The target is the small ribosomal subunit protein bS6 from Thermoactinomycetaceae. The site covers a sheet of strands, the neighbouring loops and part of a helix.

Target sequence: MSKYEIMFIVRPNVEEEKLTDARNKIQDVINQRGGQITETNDMGRRRFAYVINHDQQKYHEGLYTVYQFETTDASTLTELDRVINIDDRIIRHLTINLDEK

Starting antibody Fv: VH: EVQLLESGGGLVQPGGSLRLSCAASGFDFSIYDMSWVRQAPGKGLEWVSSISHDGGETYYADSVKGRFTISRDNSKNTLYLQMNSLRAEDTAVYYCARDNLVLSGFGAYFGVWGQGTTVTVSS VL: QAVLTQPASLSASPGASASLTCTLRSGLSVDFVMIYWYQQKPGSPPQYLLRYLTDSYKQQGSGVPSRFSGSKDASANAGILLISGLQSEDEADYYCMIALDESNVFGGGTKLTVL

In silico complex, binder last:
């Protein structure tokens, strides 16, 4: 059982409904594979230190969400990658293993 | 036991080439981004290059762009750095570092480091 | 104009606190970057200590003592590594790092001496 964190950034001009839908998709991937979200952090709108280029668009800010979660099923991580890469609302993400030294 | 073991360092003349290897064990190599970080004698740390878990994205410091090529072979749990057109300024200890998990493209988290391999570029 | 500037050295007494600074160059704001911190002892590879974006988004490395903490000083445009209750084993080089879009940048490092 390992603890992970995923931070993902949604483009700034999405409606609240679409932001919630993106968040729910991420949660569903974790939950459906026997994982458990242990902390959530809605960091809101934040500026970047540099311009992010995504799908030929330039972004100077985004909507940050952070989940901490636990899972024993590595397919969770690869499915997160798949789901995020096809979602045009998510412009960046970062996943780290909190337990491994 | 999580381990990263670098090899392939040595003495080489300016303009020469070397290929560094980093053997990974004790974890699922195929889901981690990987990086090379170097340290010149008596100097600080310098990030050199990073590669995504599937090899699809690569990044280079300006100082090595066009001369160094990062690659990986997930079937062998091995990270590589091909260094061409070597210069005296490339003299350093080269560390292999385990980066973020899958889906990295933002931020760097070097949680596991190898012992380093020494490259000396001298005539 | 280095991207990150750290003092070359710092000395402090056992049991005291040390405040290590990592100053961003003009044109970058510390408020918008994650600051990563690494410790390196002589003859050893670096080790990850912690990262800090805000008080609500920060993370301590596994096994890193709670006496290590991160913060920021916005008026100085700097990240800060605070080490309280200094022990002789804390004598080491300390590097800050930030990630930019296609690159990672380390500071020059601070040699901490515990006397």
């Amino acid at each position: 059982m390992s603890k992970y964190e995923i931070m993902f950034i949604v483009r700034p001009n999405v409606e609240e409904e679409k932001l919630t839908d993106a968040r729910n998709k991420i949660q569903d991937v974790i939950n459906q594979r026997g994982g458990q979200i242990t902390e959530t952090n809605d960091m809101g709108r934040r500026r970047f230190a540099y311009v992010i280029n995504h799908d030929q668009q330039k972004y100077h800010e985004g909507l940050y969400t952070v989940y901490q979660f636990e899972t024993t099923d590595a397919s969770t991580l690869t499915e997160l990658d798949r789901v995020i890469n096809i979602d045009d609302r998510i412009i960046r993400h970062l996943t780290i293993n909190l337990d491994e030294k | 036991e999580v381990q990263l073991l670098e090899s392939g360092g040595g003495l080489v003349q300016p303009g020469g080439s070397l290929r560094l290897s980093c053997a990974a064990s004790g974890f699922d190599f195929s889901i981690y981004d990987m990086s090379w970080v170097r340290q010149a004698p008596g100097k600080g740390l310098e990030w050199v290059s990073s590669i995504s878990h599937d090899g699809g994205e690569t990044y280079y410091a300006d100082s090595v762009k066009g001369r160094f090529t990062i690659s990986r072979d997930n079937s062998k749990n091995t990270l590589y750095l091909q260094m061409n057109s070597l210069r005296a300024e490339d003299t350093a200890v080269y560390y292999c570092a385990r980066d973020n998990l899958v889906l990295s493209g933002f931020g760097a988290y070097f949680g596991v480091w190898g012992q380093g391999t020494t490259v000396t570029v001298s005539s | 104009q280095a991207v990150l500037t750290q003092p070359a050295s710092l000395s402090a007494s056992p049991g005291a606190s040390a405040s290590l600074t990592c100053t961003l160059r003009s044109g970058l704001s510390v408020d918008f970057v994650m600051i990563y911190w690494y410790q390196q002892k002589p003859g050893s590879p670096p080790q990850y200590l912690l990262r800090y974006l805000t008080d609500s988004y920060k993370q301590q490395g596994s096994g890193v003592p709670s006496r290590f903490s991160g913060s920021k000083d916005a008026s100085a445009n700097a990240g800060i590594l605070l080490i309280s209750g200094l022990q002789s084993e804390d004598e080491a080089d300390y590097y800050c790092m930030i990630a930019l879009d296609e690159s990672n940048v380390f500071g020059g490092g601070t040699k901490l001496t515990v006397l």

All structures and binding effects are computed, not measured. Numbering is sequential along each chain; binder residues are marked heavy or light, and unmarked residues are the target's. Initially, heavy CDR3 lies along Arg92 to Ile96, while the light chain covers Glu5, Met43 and Arg46 to Tyr50.

The heavy G107Y variant, modelled with the target, is seemingly no different as a binder. Tyrosine rests against Leu94, which glycine only grazes, but the added contact brings no evident gain. The start remains the running best.

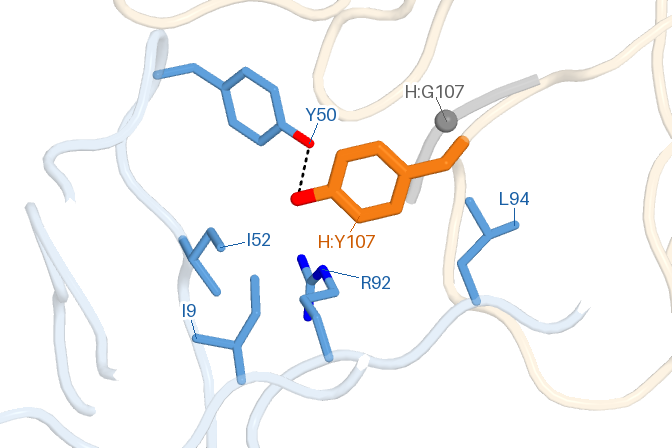
Heavy G107Y near Tyr50, Arg92 and Leu94, with the old side chain gray, the new orange and target residues blue. In every panel, a dashed line is a polar contact in that particular model; the text goes by what most predictions agree on, which may be fewer bonds.

Heavy Y109D with light F32V and R51Y: predicted binding far down versus the running best. The original residues contact Ile96, Arg47 to Ala49, and Glu5, respectively. The variant cannot be placed reliably, and lost aromatic packing or the lost Glu5 salt bridge could be responsible.

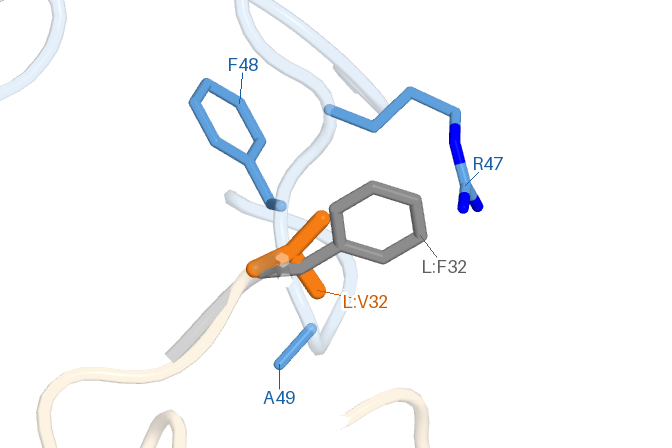
Light F32V beside Arg47, Phe48 and Ala49.

It seems from the modelling that the light R51Y and L53K variant binds far less strongly than the running best. Its placement is uncertain. Removing the charge paired with Glu5 may hurt, as may putting a positive lysine where leucine meets Arg46.

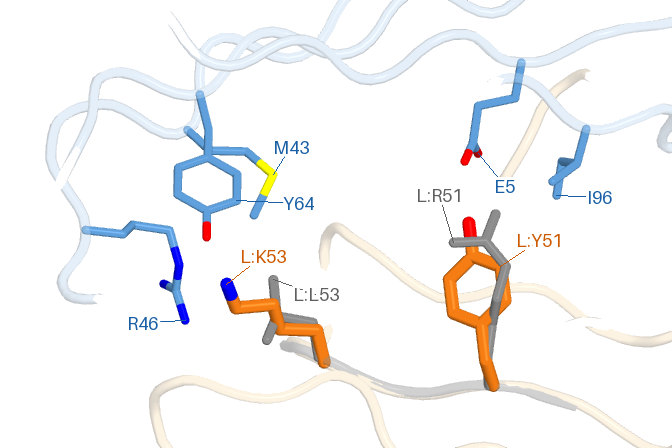
Light R51Y and L53K, laid onto the earlier design's pose, near Glu5, Met43 and Arg46.

The heavy N100W and L103I swaps are predicted to hurt greatly. Asparagine lies against Leu94 and the leucine backbone hydrogen-bonds to His93. Tryptophan may crowd the loop, but no dependable complex emerges to show this.

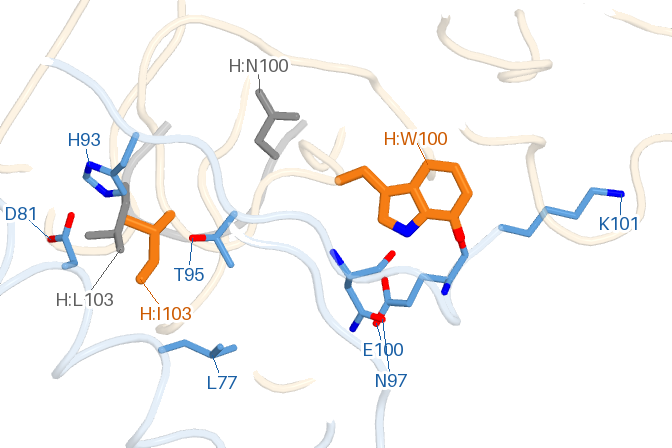
Heavy N100W and L103I with Leu77, Asp81, His93 and Asn97.

The heavy R98Y and N100A variant, as modelled, is seemingly a weaker binder. It gives up the side chains that pair with Glu100 and touch Leu94. Its new contacts are uncertain, and neither swap can be blamed alone.

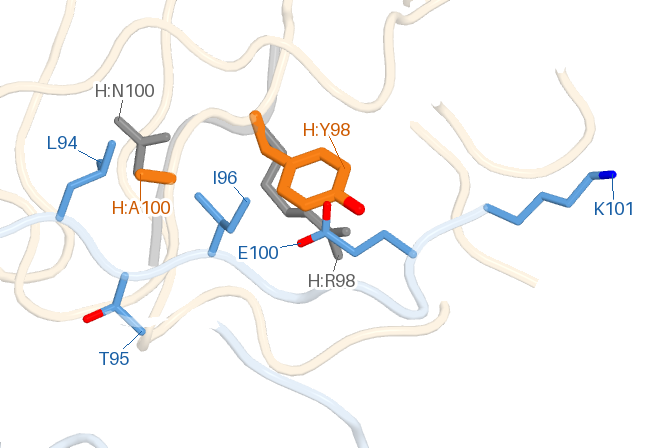
Heavy R98Y and N100A near Leu94, Ile96 and Glu100.

Heavy G107Q with light D101Q: predicted binding up, and both carry forward. Heavy Gln107 brushes Arg92 as well as Leu94, while light Gln101 keeps the Tyr50 contact without the Arg92 salt bridge. Heavy Arg98 releases Glu100, and heavy Asn100 trades Leu94 packing for hydrogen bonds to the Asn97 backbone, which may underlie the gain.

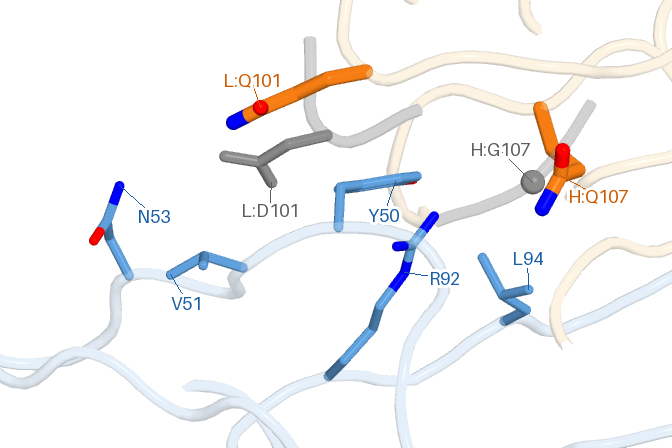
Heavy G107Q and light D101Q near Tyr50, Arg92 and Leu94.

The light R51Q and L53I variant is predicted to bind far less strongly than the running best, and has no reliable placement. Light Leu53 only skims Met43 and Arg46 beforehand, so losing the salt bridge from light Arg51 to Glu5 is the likelier cause.

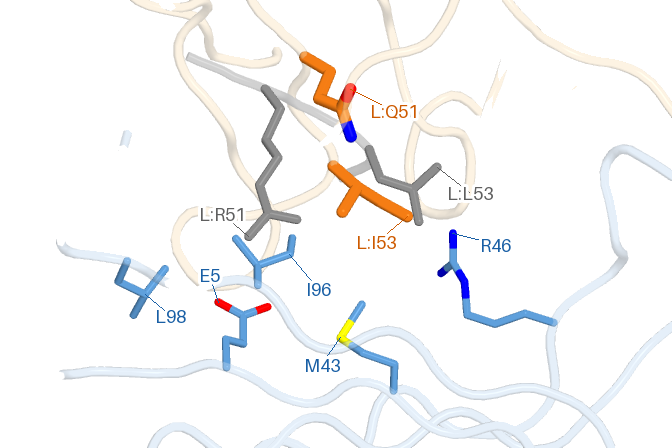
Light R51Q and L53I with Glu5, Met43 and Arg46.

Heavy A108G and Y109F with the light Q101D reversion seem to help in the model, and become the running best. Heavy Phe109 stays on Ile96 without tyrosine's hydrogen bond to Glu100. Heavy position 108 still makes no steady contact, and light Asp101 still lies on Tyr50. These contacts do not explain the gain.

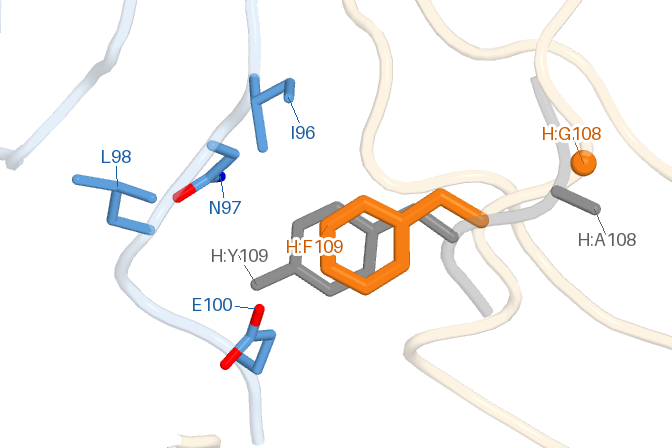
Heavy A108G and Y109F near Ile96, Leu98 and Glu100.

The light L53Y variant, modelled in the complex, is seemingly no different as a binder. The ring turns glancing contact with Met43 and Arg46 into fuller packing without apparent benefit, so leucine stays.

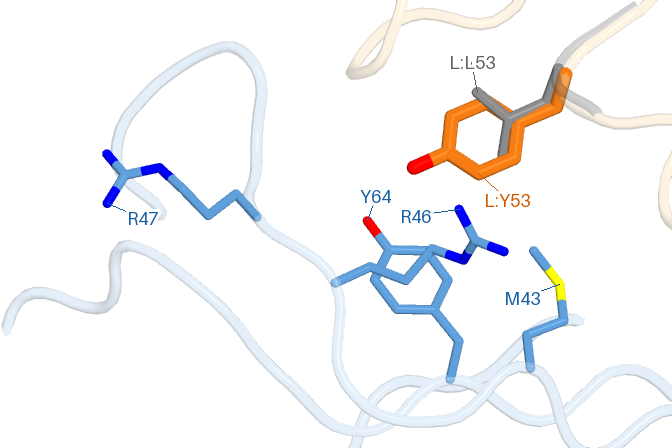
Light L53Y beside Met43 and Arg46.

Heavy S52N with light F32D: predicted binding up, and both are kept. Heavy position 52 has no lasting target contact before or after. Light Asp32 retains Phe48 and Ala49 but leaves Arg47, and light Asp101 regains its Arg92 salt bridge. An acid may suit this arginine-rich region, though neither swap is tested alone.

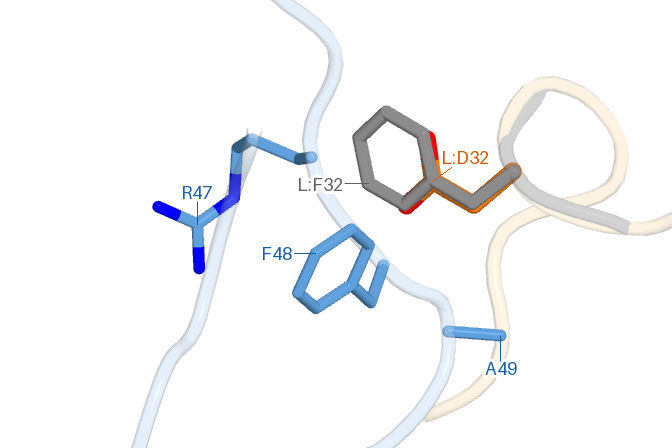
Light F32D beside Arg47, Phe48 and Ala49.

It seems from the modelling that the heavy N100R and light S56T variant binds far less strongly than the running best. Light Thr56 preserves the backbone hydrogen bond to Asn41. Heavy Arg100, however, leans on Leu94 instead of pairing with Asn97, and backbone pairing with Thr95 passes from heavy Val102 to heavy Leu101, suggesting a costly slip in register.

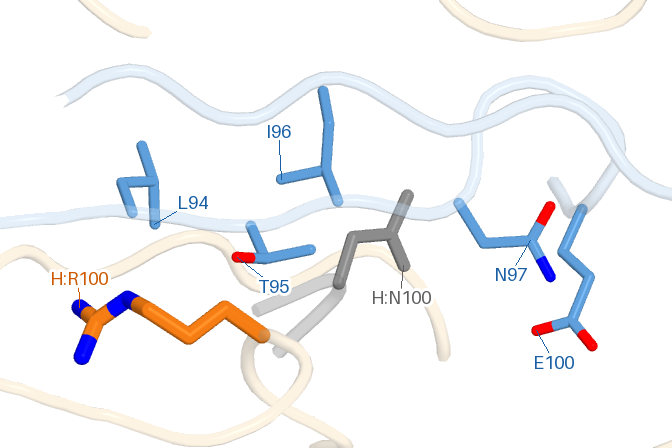
Heavy N100R near Leu94, Thr95 and Asn97.

The heavy L101A swap is predicted to help, and carries forward. Leucine presses on Leu94 and Ile96, whereas alanine hardly reaches them. Heavy Gln107 gains a hydrogen bond to Tyr50 and heavy Phe109 meets Glu100, so less bulk may let the loop settle better.

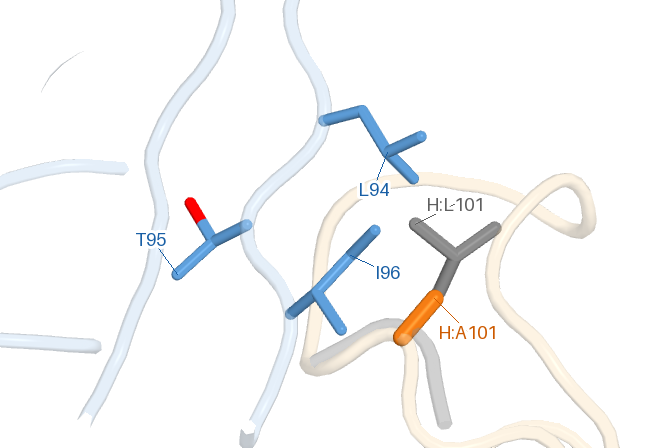
Heavy L101A beside Leu94, Thr95 and Ile96.

The light Y57I variant, modelled with the target, is seemingly a weaker binder. Isoleucine keeps Met43 and Val66 and touches Asn41, but loses Met7 and Glu5, including the Glu5 hydrogen bond. Light Ser56 also loses its bond to Asn41. A ring tipped with a hydroxyl probably suits this partly nonpolar, partly acidic patch.

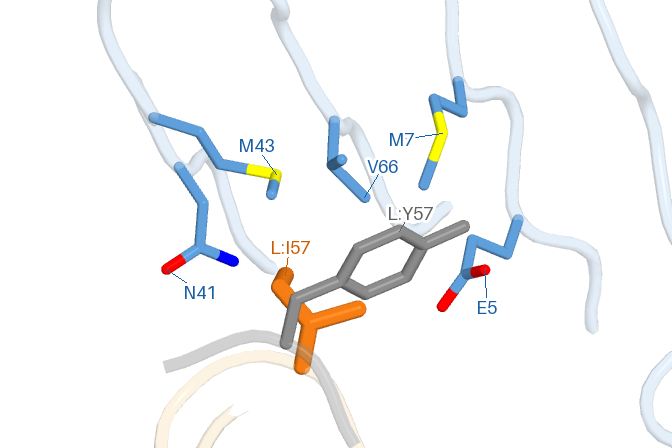
Light Y57I among Glu5, Met7, Asn41, Met43 and Val66.

Light L53F: predicted binding flat versus the running best. Phenylalanine adds Met43 to leucine's contact with Arg46 but, like tyrosine, offers no clear advantage and is not kept.

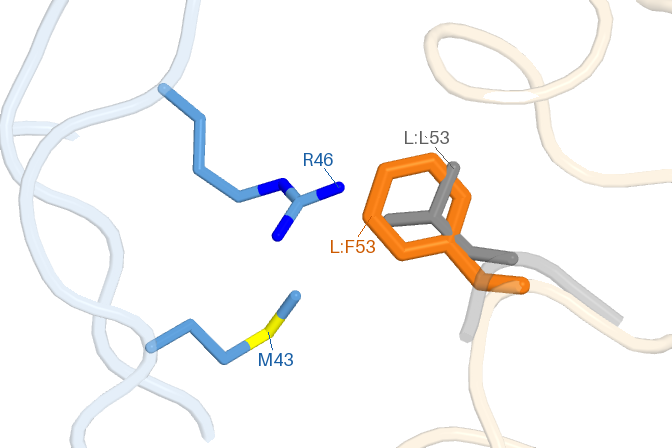
Light L53F beside Met43 and Arg46.

The heavy F109I variant is expected to bind less strongly than the running best. Isoleucine holds Ile96 but apparently lacks the ring's reach to Leu98 and Glu100. Hydrogen bonds from the heavy Asn100 side chain to Asn97 and from heavy Gln107 to Tyr50 also disappear.

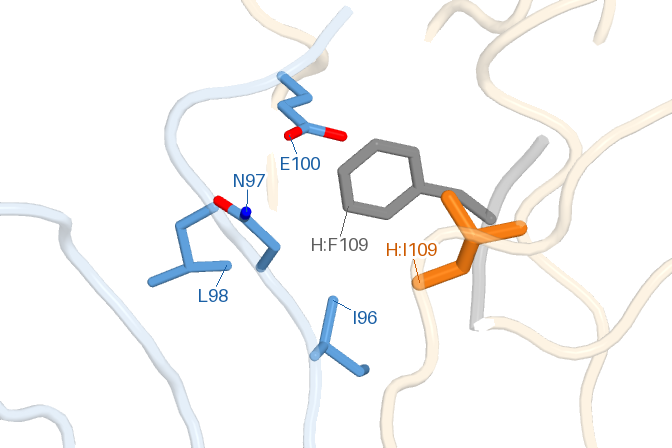
Heavy F109I near Ile96, Leu98 and Glu100.

The heavy N100W swap, now alone, seems to hurt greatly in the model. Tryptophan exchanges hydrogen bonds to the Asn97 backbone for packing against Leu94 and Ile96. The binder shifts, heavy Ser104 loses its bond to Thr95, and a restored salt bridge from heavy Arg98 to Glu100 does not compensate. Hydrogen bonding apparently matters more here than bulk.

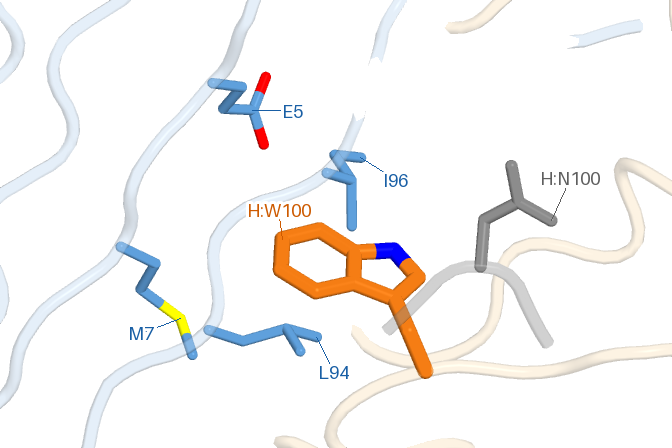
Heavy N100W, with the old binder laid onto the new pose, near Leu94 and Ile96.

The heavy I31Y variant, as modelled, is seemingly no different as a binder. Isoleucine just reaches Leu77, while tyrosine covers Ala74, Leu77 and Thr78. The wider coverage appears to add little, and isoleucine stays.

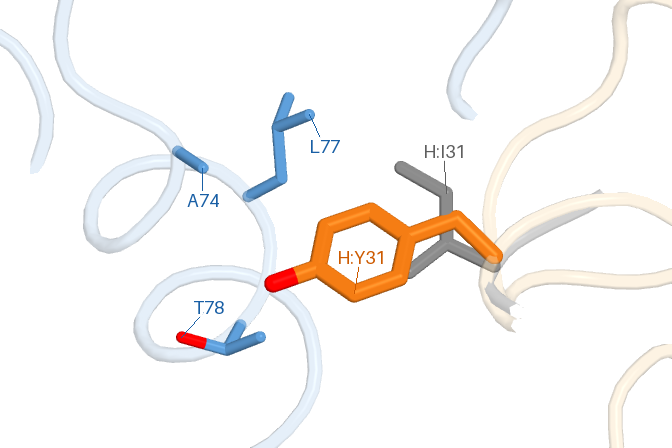
Heavy I31Y beside Ala74, Leu77 and Thr78.

Heavy Y32S, L103A and G111L: predicted binding far down versus the running best. Serine loses the Asn97 hydrogen bond, and alanine reduces packing across Leu77, Thr78 and Asp81 to a faint touch on Asp81. Heavy Leu111 meets Glu100 more fully than glycine does. The losses plausibly dominate, but no swap is isolated.

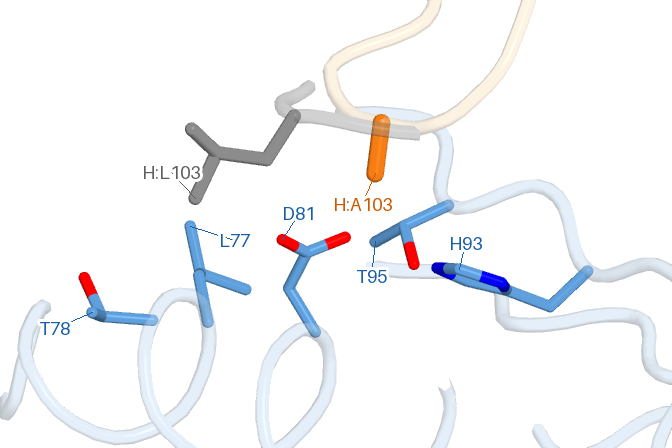
Heavy L103A near Leu77, Thr78 and Asp81.

The best design overall carries heavy S52N, L101A, G107Q, A108G and Y109F with light F32D. It is predicted to bind far better than the start, with a confidently modelled interface.

Final sequences: VH: EVQLLESGGGLVQPGGSLRLSCAASGFDFSIYDMSWVRQAPGKGLEWVSSINHDGGETYYADSVKGRFTISRDNSKNTLYLQMNSLRAEDTAVYYCARDNAVLSGFQGFFGVWGQGTTVTVSS VL: QAVLTQPASLSASPGASASLTCTLRSGLSVDDVMIYWYQQKPGSPPQYLLRYLTDSYKQQGSGVPSRFSGSKDASANAGILLISGLQSEDEADYYCMIALDESNVFGGGTKLTVL

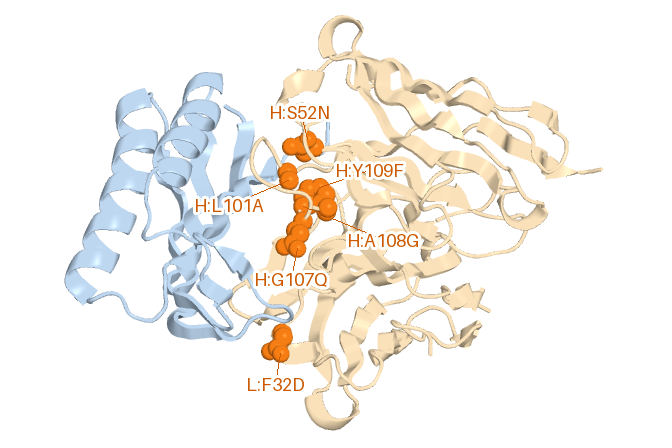
The whole final complex, with the target pale blue, the binder pale orange and side chains that differ from the start as orange spheres.

The predictions favor a heavy CDR3 that hydrogen-bonds along the target's backbone, with heavy Asn100 at Asn97 and heavy Val102 and Ser104 at Thr95. Around this pairing, they favor a small side chain at heavy 101 and an aromatic ring at heavy 109, spanning Ile96 to Glu100. Nonpolar heavy Leu103 on the helix, hydrogen-bonding heavy Tyr32 and Gln107, and acidic light Asp32 also appear suitable, though that evidence comes from combined swaps.

On the light chain, the predictions favor meeting Glu5 with the hydroxyl and ring of light Tyr57 and, probably, the positive charge of light Arg51, since every design replacing that arginine fares far worse, always alongside other swaps. They disfavor replacing heavy Asn100, especially with a bulky residue, or exchanging the rings at heavy 109 and light 57 for isoleucine. Added rings at light 53, heavy 31 or heavy 107 enlarge the contact without improving predicted binding.